The target is extracellular solute-binding protein, family 3, from Alphaproteobacteria.

Target sequence: MKPLILYSLIAFFATTVAASTRPTITFTFYHYPPDIRVVDGKPTGRYIDQLNAVADTAGYDVRWMASTIDEEADMLNEGRRAICSTGRMPTPERAEKWAFLPYLFDVVPGDIVLTLPRYLDRLRAHGNIVSLAKDSTMIGTLLESGIYGEKVDTIIRSNPSWILRTGKTDFQLMSMVLAGRAHYTIVPKDQWEEAKRVIPGTSTLVALENYGAHPDYPIYIACSKGVPKETLRALADAMAQHGFPPGTLADH

Starting binder sequence: MSNINELILKAARKADKYEKAGFTQEEIIEIARKRLRKKIKETKDPELKKDLKTLLKYVEYFIYRSYY

Co-folded model of the target and the binder:
């Protein structure tokens, strides 16, 4: 009988339970469903899966750190802490402070203007969002900290009483219009598509096309200057291996 | 007949009060989930119960700040 084999099997199992240790890279995240959805304190979704796969190819484990968009920007600007974003629109100013990986991560669909059917003719009479935003008889609801393009943002900075800035999520904005608390809102098209899946009655909203809202957002992975250049290179090479297209940042 | 948009806006106003009091978004989400679970158990109206279950299922959509 084989009592020695039993002891060898026990010892073998004990010696094969070894943790693999790879270097860790920190990615910050914030909620943007469905691509970044937080469930039980953990991020999930398409962007999370893609970045886990890219990091794995680059030879890194990912530490996911929850932050607000402003906290992420502060860490990127400061540069001492080694973090990467889930995606940011590049600007020349940001490129001076942040390390953008040279591959397009995604194109986020641009903004649309949403209203109720009974207001559609009034909105069409304006023909564009800038004219509409100047109309003190039409109540707009926009994000508290939202960015809507130079011309609309100039109007917002004057703090007009007919533009409500109390909403914190695109889903709240659409609910305000549906509840009759505002005549219109501006949200990214993908958030309207998601809301139609989540909130009963959202498909009663009507969208205005060719209305001058903010165009599509090209986003790139941005890392702080504190991330080692070897790590940036490995992540960039991994993005290429996963088929992310080369960036065209200069075309702005 | 759904009144979910009024429930969403009420939850949003409560979340704003907690945020001003210094609670994190994660803490606010947990508070909201606990309150919604309790209200669902206490509610007899099937249409209201359905709307509350939807709000609970997607509570982070209505409370976490959106990316711009």
């Amino acid at each position: 009988m084989k009592p020695l084999i039993l002891y060898s099997l026990i010892a073998f199992f004990a010696t094969t339970v070894a943790a693999s240790t790879r270097p860790t890279i920190t990615f910050t995240f914030y909620h943007y469903p469905p691509d970044i959805r937080v469930v039980d304190g953990k991020p999930t979704g398409r962007y999370i899966d893609q970045l886990n796969a890219v990091a794995d190819t680059a030879g890194y484990d990912v530490r996911w750190m929850a932050s607000t968009i402003d906290e992420e920007a502060d860490m990127l600007n400061e540069g001492r802490r080694a973090i990467c974003s889930t995606g940011r629109m590049p600007t020349p100013e940001r490129a001076e402070k942040w390390a953008f990986l040279p591959y397009l991560f995604d194109v986020v669909p641009g903004d649309i203007v949403l209203t109720l059917p009974r207001y559609l003719d009034r909105l069409r009479a304006h023909g564009n969002i800038v004219s509409l935003a100047k109309d003190s008889t039409m109540i707009g609801t926009l994000l508290e900290s939202g960015i809507y393009g130079e011309k609309v943002d100039t109007i917002i900075r004057s703090n007009p009483s007919w533009i409500l800035r109390t909403g914190k999520t695109d889903f709240q904005l659409m609910s305000m219009v549906l509840a009759g608390r505002a005549h219109y809102t501006i949200v990214p098209k993908d958030q309207w598509e998601e809301a139609k899946r989540v909130i009963p009655g959202t498909s009663t909203l009507v969208a205005l096309e060719n209305y001058g809202a903010h165009p599509d957002y090209p986003i790139y992975i941005a890392c702080s200057k504190g991330v080692p250049k070897e790590t940036l290179r490995a992540l960039a090479d991994a993005m290429a291996q996963h088929g992310f297209p080369p960036g065209t940042l200069a075309d702005h | 007949m759904s009144n979910i948009n009024e429930l969403i806006l009420k939850a949003a106003r409560k979340a704003d009060k907690y945020e001003k009091a210094g609670f994190t978004q994660e803490e606010i989400i947990e508070i909201a989930r606990k309150r919604l679970r309790k209200k669902i158990k206490e509610t007899k109206d099937p249409e209201l119960k359905k709307d509350l279950k939807t709000l609970l299922k997607y509570v982070e959509y209505f409370i976490y700040r959106s990316y711009y």

All structures and effects on binding described here are computed predictions, not laboratory measurements.

Once the binder mutations E to K at position 60, Y to T at 61, R to E at 65 and Y to S at 67 are made, binding is expected to fall sharply. No reliable pose emerges. In the starting design, Y61 lies against target P33, F171 and V198, while E60 and R65 form salt bridges with target R37 and E144. Losing the ring and reversing those charges could each hurt. The starting design remains the parent, the sequence on which mutations are built.

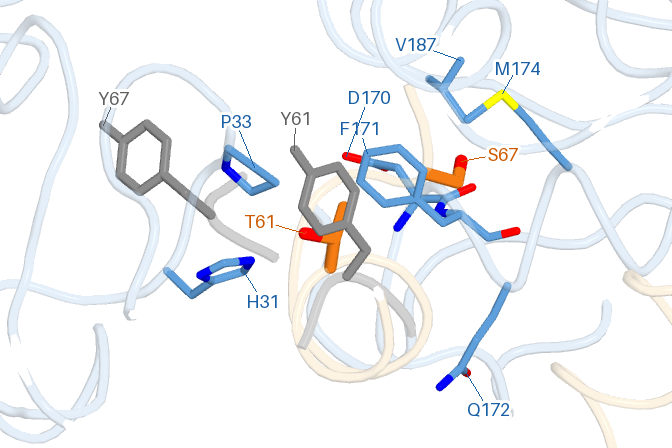
Y to T at 61 and Y to S at 67, overlaid on the parent's pose near target H31, P33 and F171, with old side chains gray, new ones orange and target residues blue. These views use one predicted model apiece and draw its polar contacts as dashes; only those that persist from model to model count as bonds in the text.

The binder bearing Y to M at position 64 and Y to R at 68 is predicted to stick better than the parent. M64 keeps the tyrosine's contacts with target H31 and V38. Where Y68 only grazed the target, R68 forms salt bridges with target D111 and D170 and rests against L143, Y148 and P188. A positive charge reaching acidic partners is the likeliest explanation, though neither mutation is tested alone. Both are carried forward.

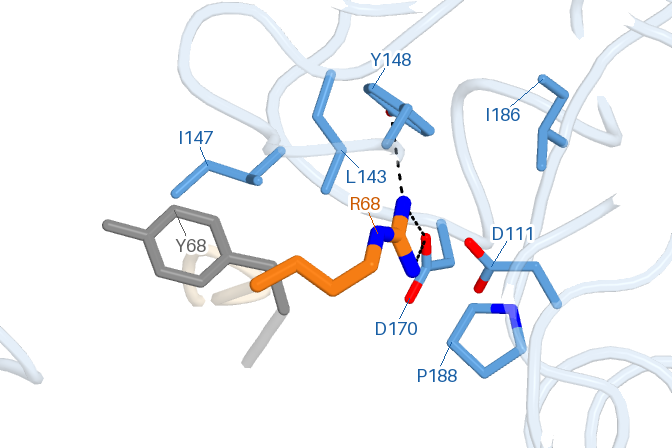
Y to R at 68, with target D111, Y148, D170 and P188.

In terms of predicted binding, I to E at position 4 with E to Q at 6 is a large step backward. The mutant cannot be placed with confidence. The parent's E6 pairs with target R181, a salt bridge that neutral glutamine cannot make, and the new E4 would bring a charge near nonpolar target I199 and P200. Either could be responsible, and both are dropped.

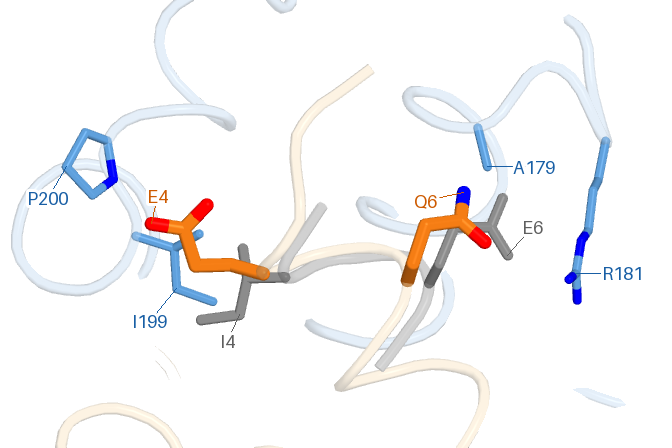
E to Q at 6 and I to E at 4, with target R181, I199 and P200.

Changing E to Q at position 26, R to K at 33 and T to I at 54 leaves a stronger predicted binder. K33 finds a salt bridge with target D40, where the arginine had no steady contact, and Q26 removes a negative charge near that aspartate. I54 settles against target P200, which threonine only brushed, plausibly because a nonpolar side chain suits the proline ring. The credit cannot be divided, and this mutant becomes the parent.

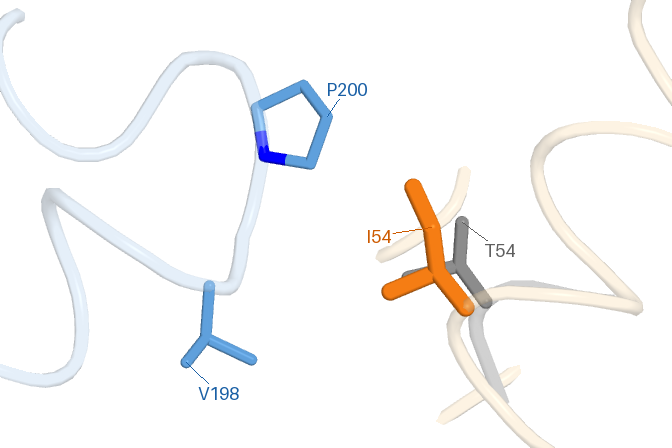
T to I at 54, with target V198 and P200.

Introducing I to L at position 4, E to Y at 6, K to Y at 57 and M to Q at 64 is predicted to lower binding greatly. Without a trustworthy pose, the old contacts are the only guide. The salt bridge from binder E6 to target R181 is again removed, and a polar amide replaces the methionine lying on target H31 and V38. The parent stays.

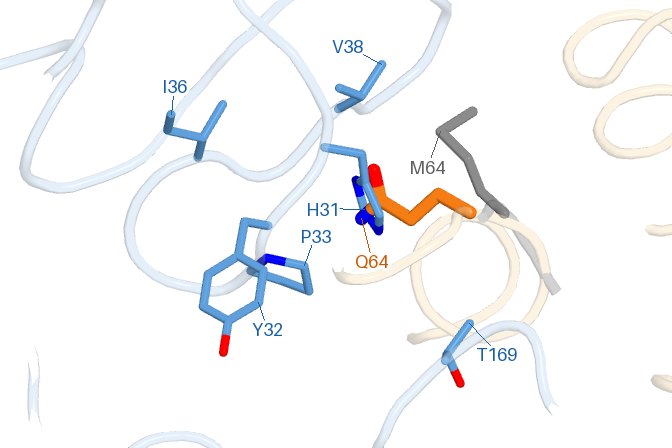
M to Q at 64, overlaid on the parent's pose near target H31, P33 and V38.

With F to L at position 62 and Y to N at 67, binding is expected to drop far below the parent's, and the pose becomes uncertain. In the parent, F62 sits against target F171, V198 and I199, and Y67 against target Y30, T68 and I69. Smaller side chains probably cover these surfaces less well than the rings do. Neither mutation is kept.

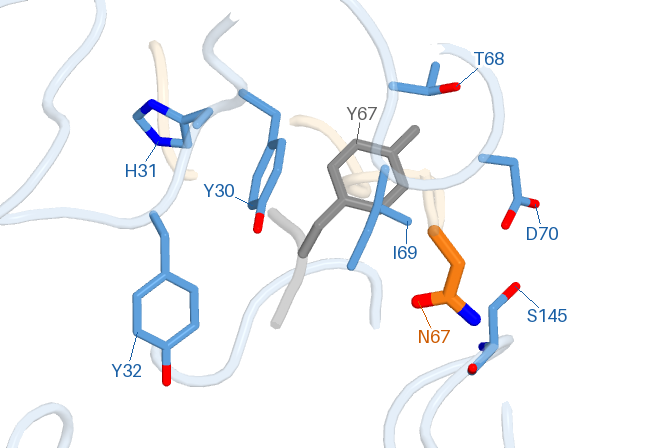
Y to N at 67, overlaid on the parent's pose near target Y30, T68 and I69.

The mutant carrying A to V at position 12, R to N at 13 and Y to R at 67 is modelled as sticking much worse than the parent. V12 still touches target Q172, and N13 removes a positive charge near target R181, which looks helpful. R67 gains a hydrogen bond to target S145 and keeps I69, but gives up Y30, T68 and the backbone bond to H31. Those losses may outweigh any relief of repulsion, and the mutant is set aside.

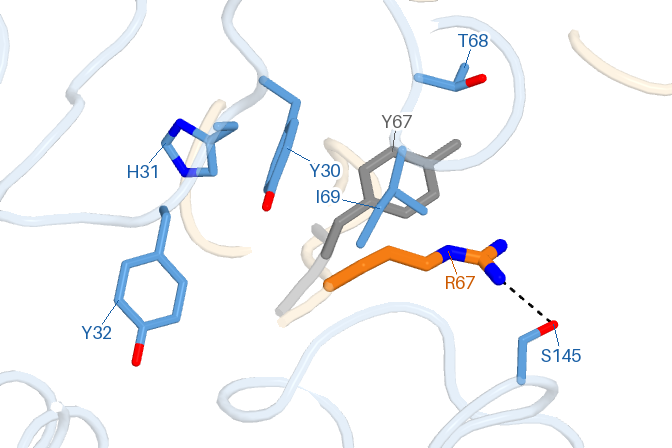
Y to R at 67, with target Y30, T68, I69 and S145.

For predicted binding, L to F at position 9, Y to S at 58 and F to L at 62 together are a major setback. No dependable pose is found. The parent's L9 fits against target S175, M176 and R181, where phenylalanine may be too bulky. The other mutations strip aromatic rings from the target's hydrophobic patch around V198. The parent is unchanged.

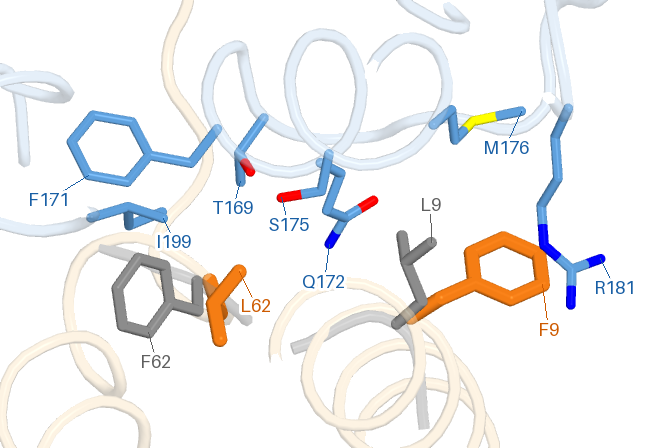
F to L at 62 and L to F at 9, with target F171, S175, M176 and I199.

Mutating Q to E at position 26, K to V at 57, E to D at 60 and Y to N at 61 leaves a far weaker predicted binder, with no convincing pose. Asparagine is unlikely to reproduce the broad packing of binder Y61 or reach its hydrogen-bond partner, target E194. E26 also restores a negative charge near target D40. These mutations are discarded.

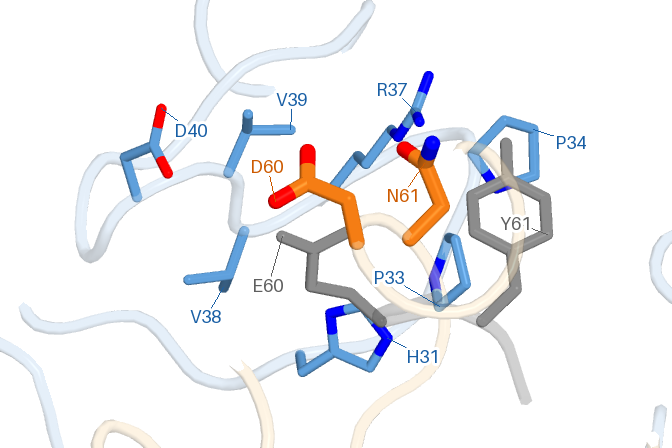
Y to N at 61 and E to D at 60, overlaid on the parent's pose near target P33, R37 and V38.

Introducing Y to F at position 61 and R to Y at 68 is expected to reduce binding steeply. F61 keeps much of the ring's packing but loses target V198 and, lacking a hydroxyl, the hydrogen bond to target E194. Y68 makes only glancing contact, whereas R68 in this parent's model pairs with target D190. Lost polar contacts at either position could explain the decline, and the parent is retained.

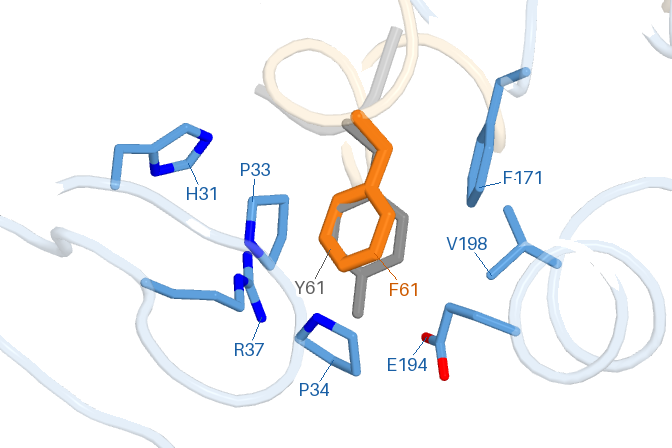
Y to F at 61, with target P33, F171, E194 and V198.

When E to R at position 6, I to R at 54, Y to R at 61 and F to I at 62 are combined, binding is expected to decrease greatly. The placement is unreliable, but in the parent's pose R6 would face target R181, R61 would lie by target R37, and R54 would meet nonpolar target P200. Repulsion may therefore compound the loss of both aromatic rings. None is carried forward.

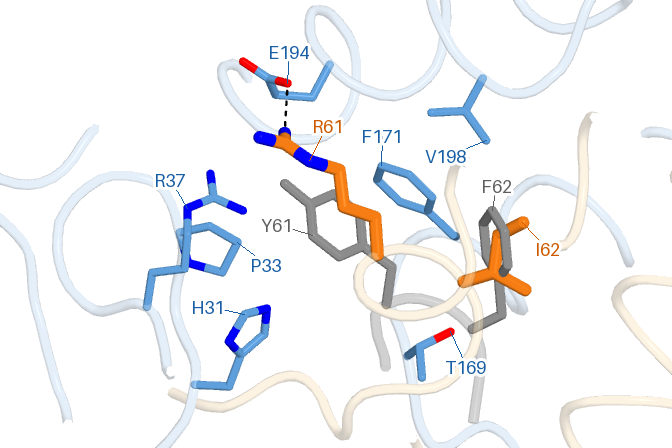
Y to R at 61 and F to I at 62, with target R37, F171, E194 and V198.

The binder bearing N to H at position 5, Q to E at 25, Q to R at 26 and V to A at 59 is predicted to hold the target better than the parent. H5 preserves asparagine's contacts with target S175 and L178 and adds a hydrogen bond to the backbone of target P200. R26 only skims target D40 and G41, while E25 and A59 make no steady contact. Histidine offers the most visible explanation, though the others may contribute. This mutant is the new parent.

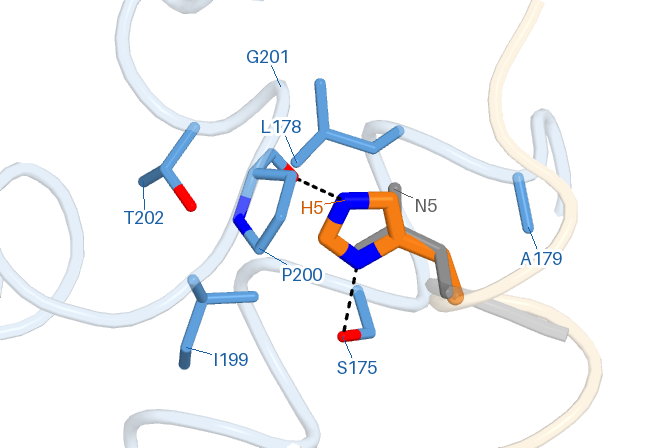
N to H at 5, with target S175, L178 and P200.

In terms of computed binding, Y to D at position 58, I to N at 63 and S to Q at 66 are a long step back. The binder shifts to a different pose. Position 58 leaves target R37 and V198, and position 66 loses its backbone pairing with target K168, which N63 takes over. New hydrogen bonds form, but apparently do not make up for the old fit. The parent stays.

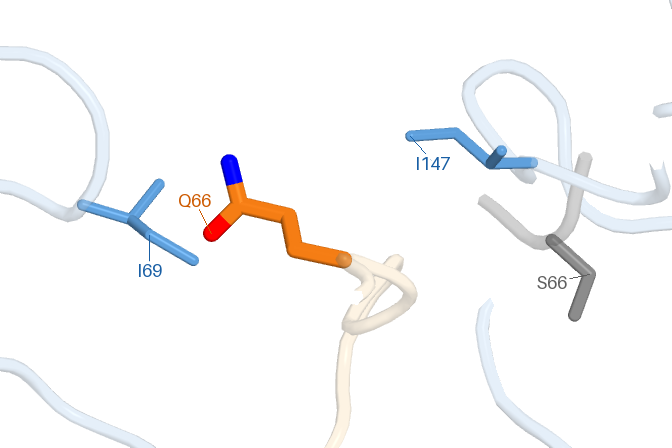
S to Q at 66 near target I69 and I147, with the parent overlaid on the new pose.

Changing R to E at position 26, Y to Q at 61 and S to N at 66 gives a much weaker binder in the prediction. Q61 still touches target P33 and F171 but no longer reaches H31, R37, E194 or V198. N66 keeps the backbone bond to target K168 but loses the packing around it. Binder K33 also parts from target D40, perhaps because E26 adds negative charge nearby. The mutant is dropped.

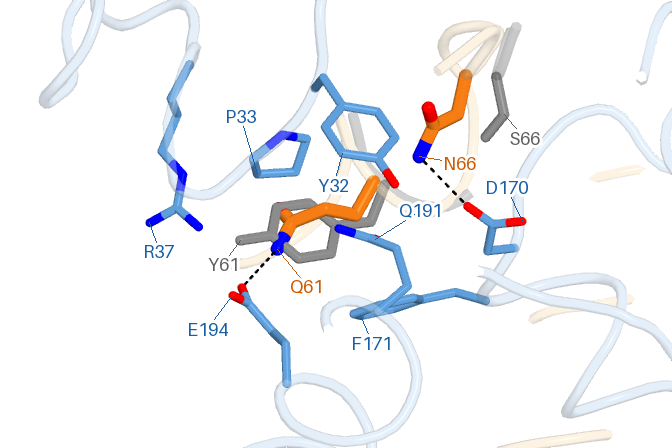
Y to Q at 61 and S to N at 66, with target P33, D170, F171 and E194.

Introducing E to D at position 60, Y to H at 61 and R to M at 65 is predicted to cut binding sharply. H61 still hydrogen-bonds to target E194 but loses H31, R37 and V198, suggesting that this bond alone is not enough. M65 gives up the salt bridge to target E144, and the shorter D60 no longer bonds to the backbone of target D40. The parent is kept.

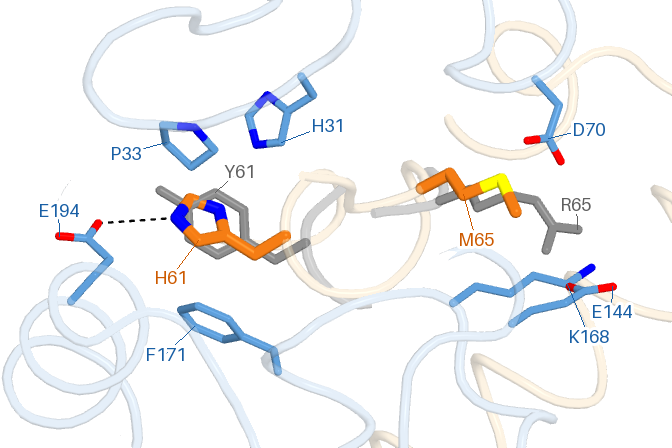
Y to H at 61 and R to M at 65, with target E144, K168, F171 and E194.

Once H to V at position 5 and R to N at 65 are in place, binding is expected to fall far below the parent's. V5 still lies against target S175 and L178, but its side chain cannot hydrogen-bond. N65 touches target K168 but has no salt bridge to E144. Since packing largely survives, the missing polar contacts are the probable cause. Neither mutation is adopted.

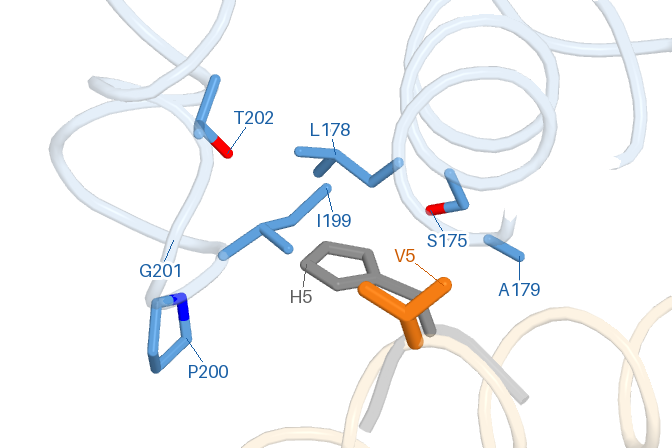
H to V at 5, with target S175, L178, A179 and P200.

The mutant with I to V at position 4 and R to F at 68 is predicted to stick worse than the parent. The shorter V4 hardly reaches target P200. F68 finds target Y32 and V108, but gives up arginine's salt bridge to target D111 and its packing around Y148 and P188. The new nonpolar contacts may compensate only in part, and the parent remains.

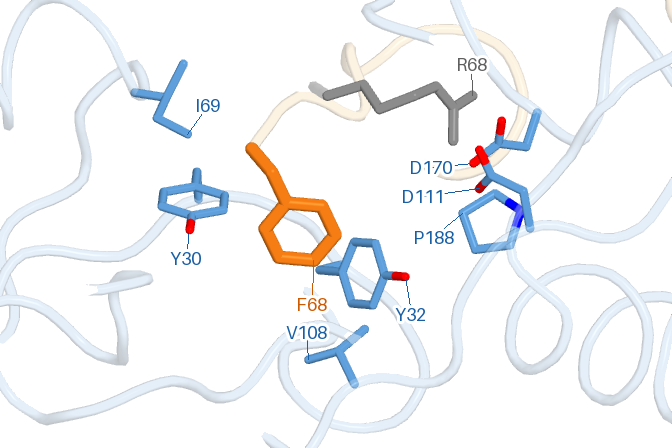
R to F at 68, with target Y32, V108, D111 and P188.

For modelled binding, E to L at position 19, K to D at 57, R to Q at 65 and R to K at 68 amount to a large loss. L19 and Q65 cannot keep the salt bridges to target K168 and E144, and D57 loses contact with target R37. K68 remains positive, yet lies against target Y30 and Y32 instead of pairing with D111, so charge alone may not replace arginine. The mutations are not kept.

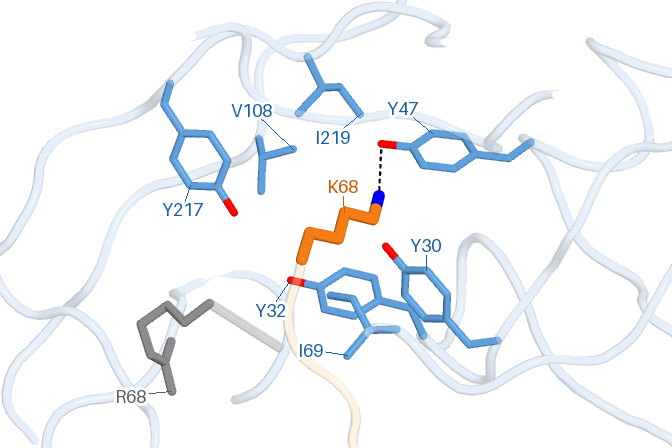
R to K at 68 near target Y30, Y32 and V108, with the parent overlaid on the new pose.

The best design overall is predicted to bind far better than the start, with a confidently modelled interface. Relative to the start, it carries N to H at position 5, Q to E at 25, E to R at 26, R to K at 33, T to I at 54, V to A at 59, Y to M at 64 and Y to R at 68.

Final binder sequence: MSNIHELILKAARKADKYEKAGFTEREIIEIAKKRLRKKIKETKDPELKKDLKILLKYAEYFIMRSYR

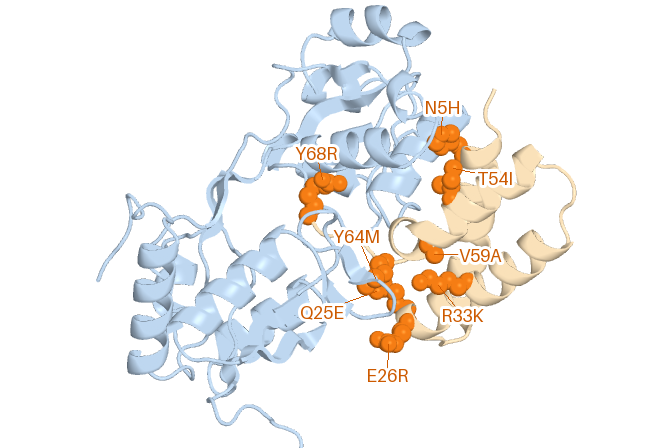
The whole final complex, with the target pale blue, the binder pale orange and side chains that differ from the start as orange spheres.

Because every mutant combines mutations, the preferences of single positions are inferences. The predictions favor an aromatic core on the binder's third helix: tyrosine at 61 to pack broadly and hydrogen-bond to target E194, with Y58 and F62 covering the patch formed by target F171, V198 and I199. Isoleucines at binder positions 4 and 54 suit target P200, and leucine at 9 suits target M176. In the binder's tail, they favor methionine at 64, a small serine at 66 where the backbones pair, and tyrosine at 67.

Around this packing, the predictions favor a hydrogen-bonding histidine at binder position 5 and complementary charges: acidic residues at 6 for target R181 and at 16 and 19 for target K168, lysine at 33 for target D40, and arginines at 65 and 68 for target E144 and the acidic site around D111. They disfavor shrinking the aromatic rings at 58, 61, 62 and 67, putting charges against the hydrophobic patch, and neutralizing or reversing the salt bridges.